# Interface mutations in a minibinder against phosphoglycolate phosphatase

The target was a phosphoglycolate phosphatase from Gammaproteobacteria: MDLSKYCVAVFDCDGVILDSNKVKSEAFSLALEGEPPELVSRFVEYHQLNGGISRYVKFEYFFKELKKQKDYHHDLEQALKRYGELSFQGLLKCSEVPHIRELLEYFRINNIPCYVASGGAQEEVQEVLKLRELSQYFDEIYGSPKSKIENLAELKSTGKLTGPMIYFGDAYSDLVAAKAFNMDFVFVNNVSEWEAGYNVCREQNISIVDDYSKLIETV

The starting design was a 93-residue minibinder: SKKLKKAMKKRGKEIKKASKLLGDPDAEKAVEAHDPDGDDDQELLAAFLAVYAKKFKPGSPEYNTTRFAIFKLVAAMVEVQDERDRIKAEAAQ

Predicted starting complex, target first:
């Protein structure tokens, strides 16, 4: 793969910058402590199949669709609050995806702007990346409540999505976003919770990596 | 082709669902102008996103439901484009 042709790079955060997928899956489960274990198990499966979808959509699905609870707004708010506390602490402590800083330094040296498009809460992602001293690599860090599609549409409207572009992601929502904005996609497989992702990406001749070591060897 | 027709039918269902959730004359007009056989999916999406940004407050349940419907629509549009690209590539060989 020749990284030198790209003018813009977009990154998901979880499973792409931070090795945080397992941390978040555990946080989703723990936020529902006291709920029926079989429903929580189905919920965690739903979360893993729907990477990049906001926490608001996921917890609403649990209460509304799995539990079929009619008056759930208080419980939804409590789950979101508990998840946010657990998620923030886990994001501060988790490992980085190996060689991410070297890849970001390559883009910085070559004057290729980098952006984050995360399904995580925008202020949380921004603060975590700031505290971890990663935010300086990114011109903008986007998150929820706006979707990846909305955030990339806004970025496009400002003229920032021009030339050949590359998108690093680990979820189906990342592939959809990359294709919708005509970006080349790199599937980060190693910690991805998207079970079908390897086969889907292989069948479409999409680049697949476990970490960034091989990409930086060729630069 | 059968795969393309199936993908286009799925896209049509997602267009109707998202338009209903948006509930706005501008979205309805964009649907009426949409050519299922054309290359104007991006114009339809831009119209839907403009209505969405105007009508819905981030974080509300209505916002989240409609946003998910728009995501499903975008996925269906991508599937149509993938099938068209596959057919075009096969014809060039």
């Amino acid at each position: 793969m020749d990284l030198s042709k790209y003018c813009v790079a977009v990154f998901d955060c979880d499973g792409v910058i931070l090795d945080s997928n397992k941390v978040k899956s555990e946080a989703f489960s723990l936020a529902l402590e006291g709920e029926p274990p079989e429903l929580v198990s189905r919920f965690v499966e739903y979360h893993q199949l729907n990477g990049g979808i906001s926490r608001y959509v996921k917890f609403e699905y649990f209460f509304k669709e799995l539990k079929k609870q009619k008056d759930y707004h208080h419980d939804l708010e409590q789950a979101l609050k508990r998840y946010g506390e657990l998620s923030f602490q886990g994001l501060l402590k988790c490992s980085e995806v190996p060689h991410i800083r070297e890849l970001l330094e390559y883009f910085r040296i070559n004057n290729i702007p980098c952006y984050v498009a995360s399904g995580g809460a925008q202020e949380e992602v921004q603060e975590v990346l700031k505290l971890r001293e990663l935010s300086q690599y990114f011109d903008e860090i986007y998150g929820s409540p706006k979707s990846k599609i909305e955030n990339l549409a806004e970025l496009k409207s400002t003229g920032k999505l021009t030339g050949p572009m590359i998108y690093f992601g680990d979820a189906y929502s990342d592939l959809v976003a990359a294709k919708a904005f005509n970006m080349d996609f790199v599937f980060v497989n190693n910690v991805s919770e998207w079970e079908a992702g390897y086969n889907v990406c292989r069948e479409q001749n999409i680049s697949i990596v476990d970490d960034y070591s091989k990409l930086i060897e060729t630069v | 082709s059968k795969k393309l027709k199936k993908a286009m039918k799925k896209r049509g269902k997602e267009i109707k669902k998202a338009s209903k959730l948006l509930g706005d004359p501008d979205a309805e007009k964009a649907v009426e102008a949409h050519d299922p056989d054309g290359d104007d999916d991006q114009e339809l999406l831009a119209a839907f996103l403009a209505v969405y940004a105007k009508k819905f407050k981030p974080g509300s349940p209505e916002y989240n439901t409609t946003r998910f419907a728009i995501f499903k629509l975008v996925a269906a549009m991508v599937e149509v484009q993938d099938e068209r690209d596959r057919i075009k590539a096969e014809a060039a060989q």

The site centered on the target's hydrophobic helix residues I149 and V176, flanked by Y172, S173, A180 and the charged E150 and K179. Target loops contributed I53 and the stretch from P145 to S147. The binder covered this surface mainly with helix 4, assisted by helix 3 and the loop between them.

All structures and binding effects were computed, not measured, and may be mistaken. Each candidate was compared with the parent sequence, the best design at that point. Mutations always refer to the binder.

## Y52N+F71I

In the starting design, Y52 on helix 3 lay against target E150, and F71 on helix 4 against target Y172, S173 and V176. Replacing both rings was computed to be unfavorable. N52 kept no stable contact, I71 only grazed target S147, and the binder shifted, with R67 and A75 losing packing. The smaller side chains probably left the surface underfilled.

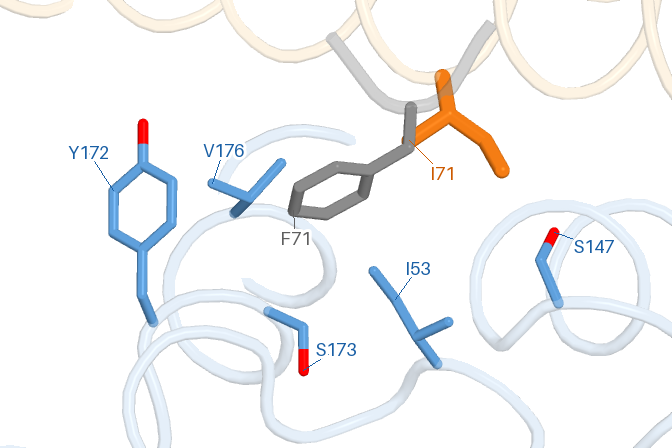
F71I, with the old side chain in gray, the new in orange, and target I53, S147, Y172, S173 and V176 in blue. Each close-up shows one of several predicted models, with close polar atoms joined by dashes; a bond that most other predictions lack is treated as absent in the text.

## R67W+F71I

This candidate paired F71I with tryptophan in place of helix 4's R67, which had hydrogen-bonded to target S54 and the P145 backbone and rested on S147. It ranked far lower than the parent sequence. No reliable binding mode emerged, so contacts could not explain the drop.

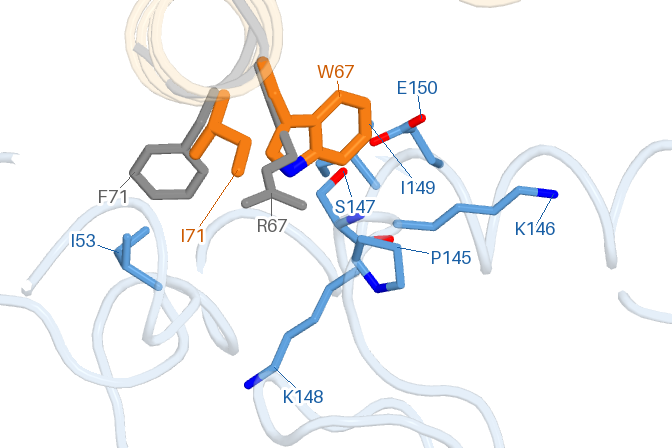
R67W+F71I laid onto the parent's pose, near target I53 and P145 through E150.

## V78Y

V78, on helix 4, had packed against target K179. Tyrosine here was expected to reduce affinity sharply. The binder could not be placed with confidence; perhaps the ring was too large for the space between the helices.

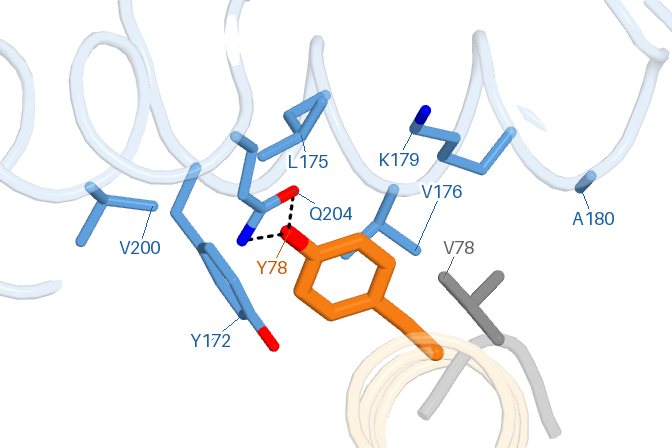
V78Y among target residues including V176, K179, A180 and Q204.

## V74Y

One turn earlier, V74 had bridged target I149 and V176. The tyrosine candidate scored far below the parent sequence. Its placement was uncertain, but a patch suited to compact valine would plausibly be crowded by a phenol ring.

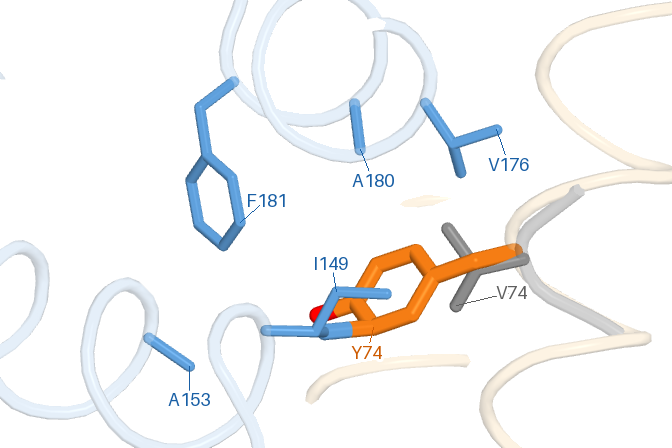
V74Y with target I149, A153, V176, A180 and F181.

## A75M

Methionine replaced A75, whose methyl group on helix 4 had touched target V176. The candidate ranked lower. M75 reached target Y172 as well as V176, but binder F71 lost its packing on Y172, and binder R67 traded packing on S147 for a salt bridge to E150. The longer chain may have displaced a more useful aromatic contact.

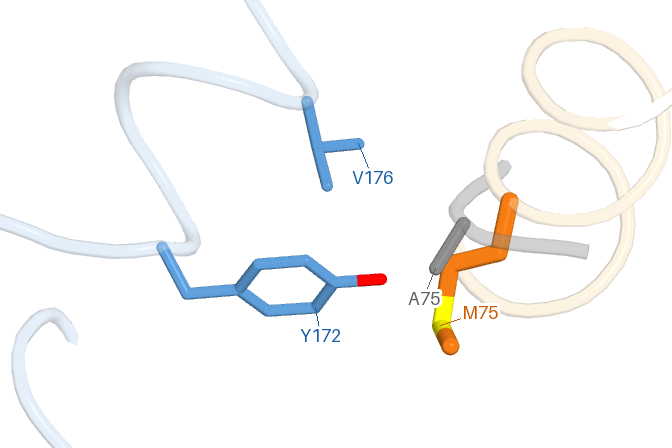
A75M beside target Y172 and V176.

## N64Q+A75D

Both mutations fell on helix 4, where N64 had brushed target Y56, V57 and E60, and A75 had met V176. The candidate ranked about level with the parent sequence, which was retained. Neither new residue held a steady contact. Elsewhere, binder Q42 gained packing on target F181, L49 on A153, and R67 a salt bridge to E150. These gains may have offset lost hydrogen bonds from binder Q42 and Y63 and lost R67 packing on target S147.

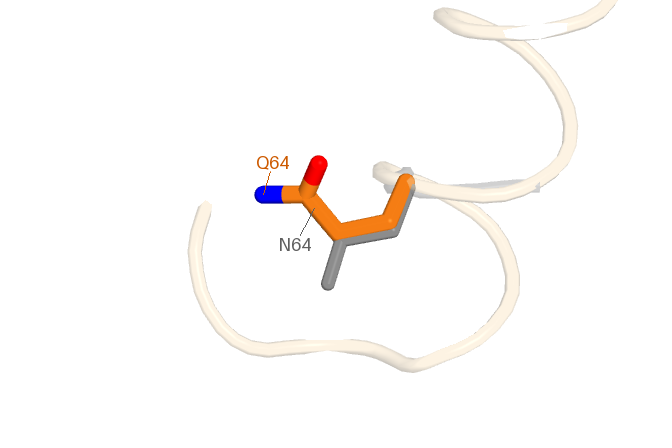
N64Q, with the parent laid onto the new pose and no target residue near enough to draw.

## L49E+F71H

L49, on helix 3, had covered target I149, while F71 lay on target Y172, S173 and V176. Making both more polar was computed to be strongly unfavorable. No dependable complex resulted. Burying polar groups against hydrophobic residues was a likely cost, though the two effects were not separated.

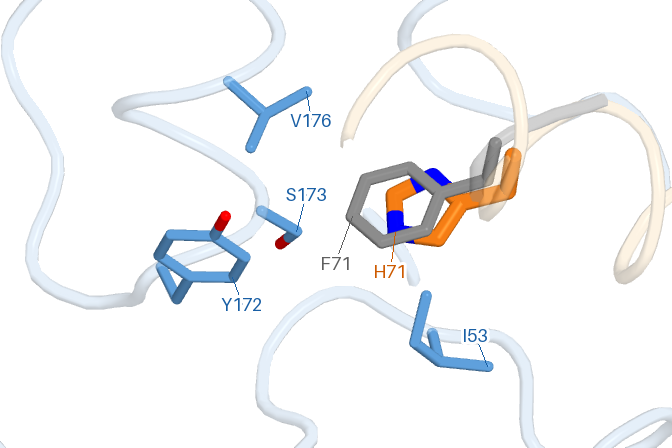
F71H with target I53, Y172, S173 and V176.

## A75G

Glycine removed the methyl group with which A75 had contacted target V176. This candidate scored far below the parent sequence, and its orientation was unresolved. Besides losing that contact, glycine may have loosened helix 4, since it favors helices much less than alanine does.

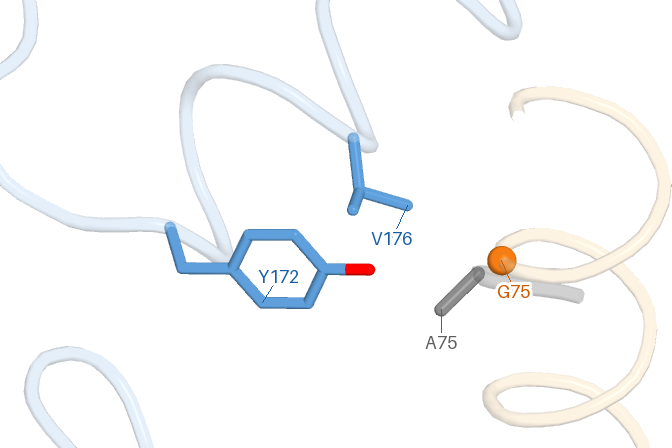
A75G opposite target Y172 and V176.

## V78L

Leucine added one carbon to V78, the neighbor of target K179. The mutation was expected to reduce affinity greatly, and it gave no trustworthy pose. Together with V78Y, it suggested that hydrophobicity was not enough here and that the side chain also had to be short.

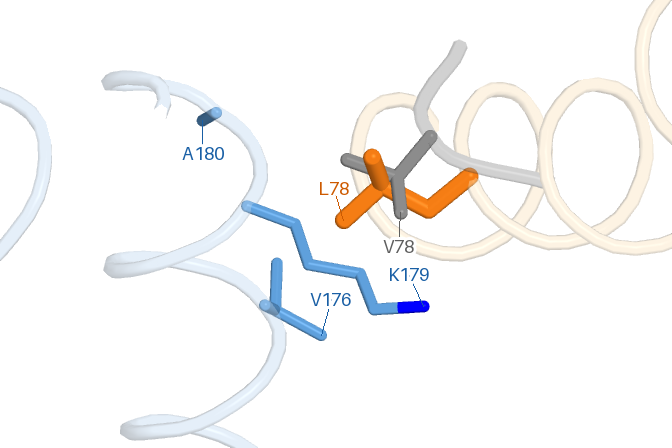
V78L near target V176, K179 and A180.

## F71L+V74E

F71 and V74 had shared target V176, with the former also on Y172 and S173 and the latter on I149. The double mutant ranked far lower and could not be positioned reliably. A carboxylate facing hydrophobic residues was a plausible liability, as was the loss of the ring.

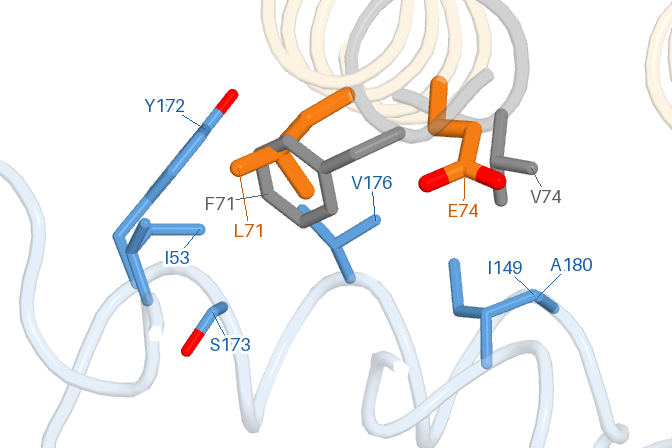
F71L+V74E with target residues including I149, Y172 and V176.

## F71I

Here isoleucine alone replaced the ring that had spanned target Y172, S173 and V176. The candidate scored below the parent sequence. I71 merely skimmed target S147, and target V176 lost binder A75 while gaining V78. Isoleucine apparently lacked the ring's reach. The steeper fall of R67W+F71I implied that tryptophan had carried its own cost.

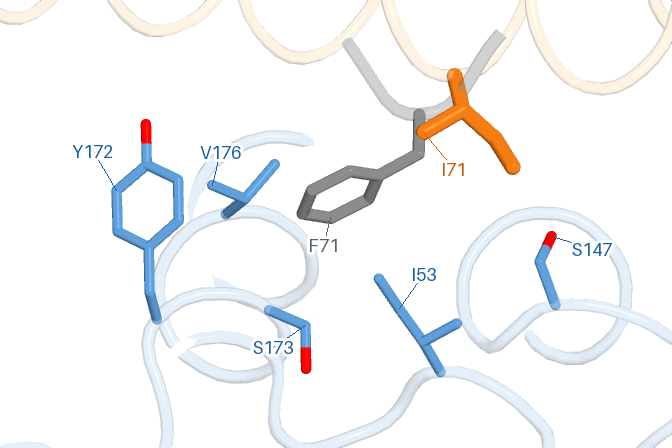
F71I with target I53, S147, Y172, S173 and V176.

## Y63K+R67L

On helix 4, Y63 had both packed against and hydrogen-bonded to target E150, while R67 engaged target S54, P145 and S147. The pair of mutations was computed to be unfavorable. L67 lay against target S147 and E150 without arginine's hydrogen bonds, and K63 found no lasting partner, despite a charge complementary to E150. Either loss could have been responsible.

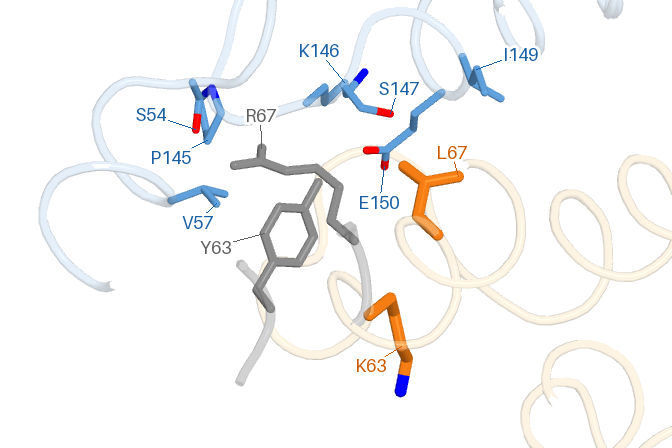
Y63K+R67L near target residues including S54, P145, S147 and E150.

## P58L

P58, in the loop before helix 4, had rested on target P145. Leucine was expected to enhance affinity substantially, and this candidate became the parent sequence. L58 touched the same target residue, so the contacts did not explain the gain. Leucine may have covered it better, or removing proline may have relaxed the loop.

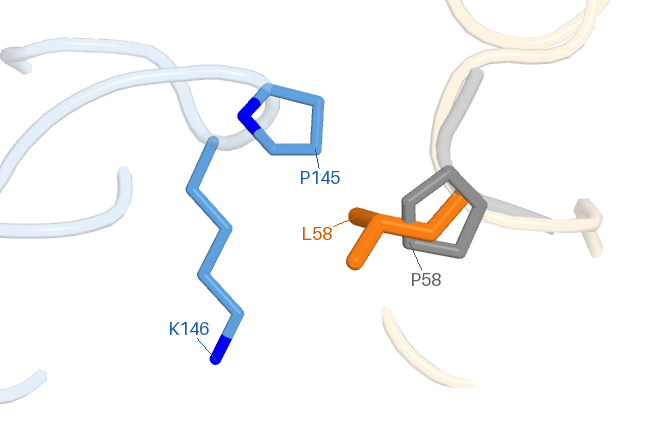
P58L beside target P145 and K146.

## A75F

With L58 in place, phenylalanine replaced A75, which still met target V176. The candidate ranked far lower, with no well-defined binding mode. As with methionine, extra bulk probably did not fit where the helices approached closely.

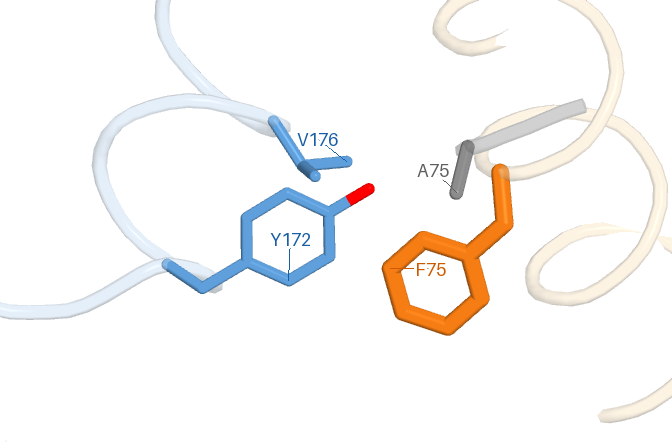
A75F with target Y172 and V176.

## R67D+A75Y

In the current parent sequence, R67 hydrogen-bonded to the target's P145 backbone and packed on S147, and A75 touched target V176. The candidate scored far below it. D67 hydrogen-bonded to target S147, Y75 lay on Y172, and binder N64 engaged target V57 and E60, but binder V78 left target A180. Tyrosine may have wedged the helices apart, or aspartate may have been repelled by target E150.

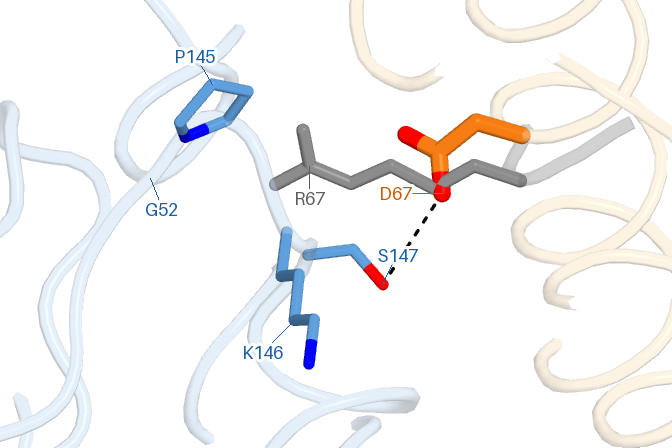
R67D near target G52, P145, K146 and S147.

## Q42E+R67S

Q42, on helix 3, had hydrogen-bonded to the backbone of target A180, and R67 had engaged target P145 and S147. Mutating both was computed to be strongly favorable, and both were carried into the parent sequence. E42 formed a salt bridge with target K156. S67 scarcely reached target S147, but binder N64 now packed on target Y56 and V57, and F68 on V57. The charge pair, a closer approach allowed by serine, or both could have explained the gain.

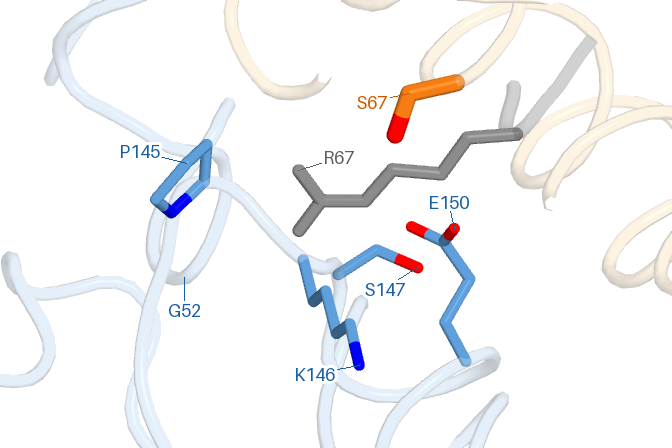
R67S with target G52, P145, K146, S147 and E150.

## V74Y+V78L

This candidate enlarged V74, which had lain on target I149 and V176, and V78, which had lain on target K179 and A180. It ranked far lower than the parent sequence. Y74 added target A180, L78 moved from A180 to V176, and binder S67 hydrogen-bonded to target E150. However, binder N64, A75 and D82 lost packing on target Y56, V176 and K179, respectively, suggesting that local bulk had unseated the rest of helix 4.

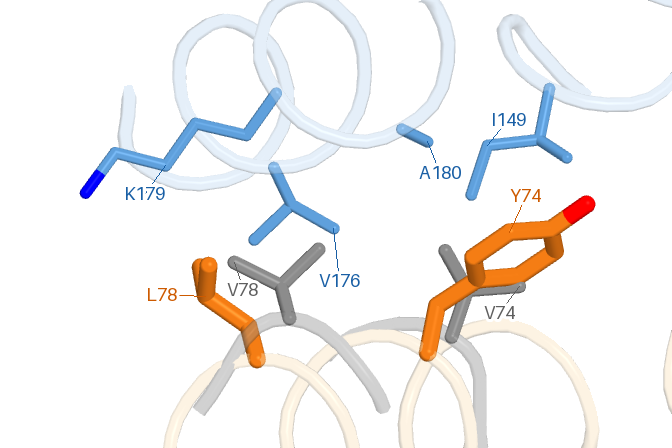
V74Y+V78L with target I149, V176, K179 and A180.

## The preferred design and its interface

The best design, P58L+Q42E+R67S, ranked far higher than the start and had a confidently predicted interface: SKKLKKAMKKRGKEIKKASKLLGDPDAEKAVEAHDPDGDDDEELLAAFLAVYAKKFKLGSPEYNTTSFAIFKLVAAMVEVQDERDRIKAEAAQ

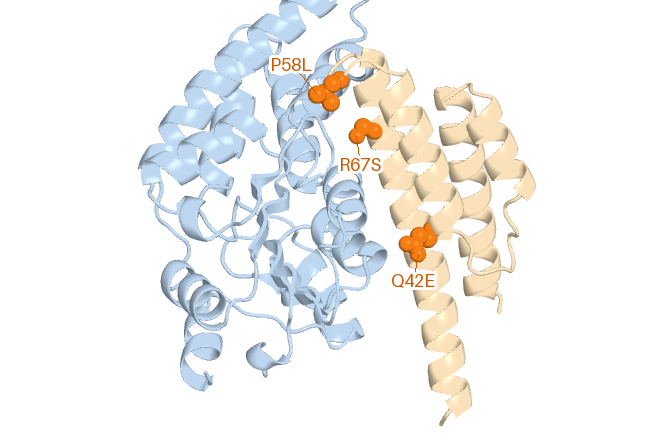
The final complex, with the target in pale blue, the binder in pale orange, and the side chains of E42, L58 and S67 as orange spheres.

The predictions favored a closely fitted helix 4. Its core was an aromatic F71 against target I53, Y172, S173 and V176, a compact V74 on I149 and V176, a small A75 on Y172 and V176, and a short V78 on K179 and A180. Around it, binder Y52 and Y63 met target E150, N64 and F68 covered target V57, and D82 paired with target K179.

At the edges, the predictions preferred leucine at binder position 58, over target P145 and K146, and glutamate at 42, facing target K156, together with serine at 67; the last two were tested only as a pair. They disfavored enlarging either valine, replacing the ring at 71, and placing glycine or a bulky residue at 75. Glutamate at 49 or 74 also fared poorly, although each was tried only alongside a mutation of F71.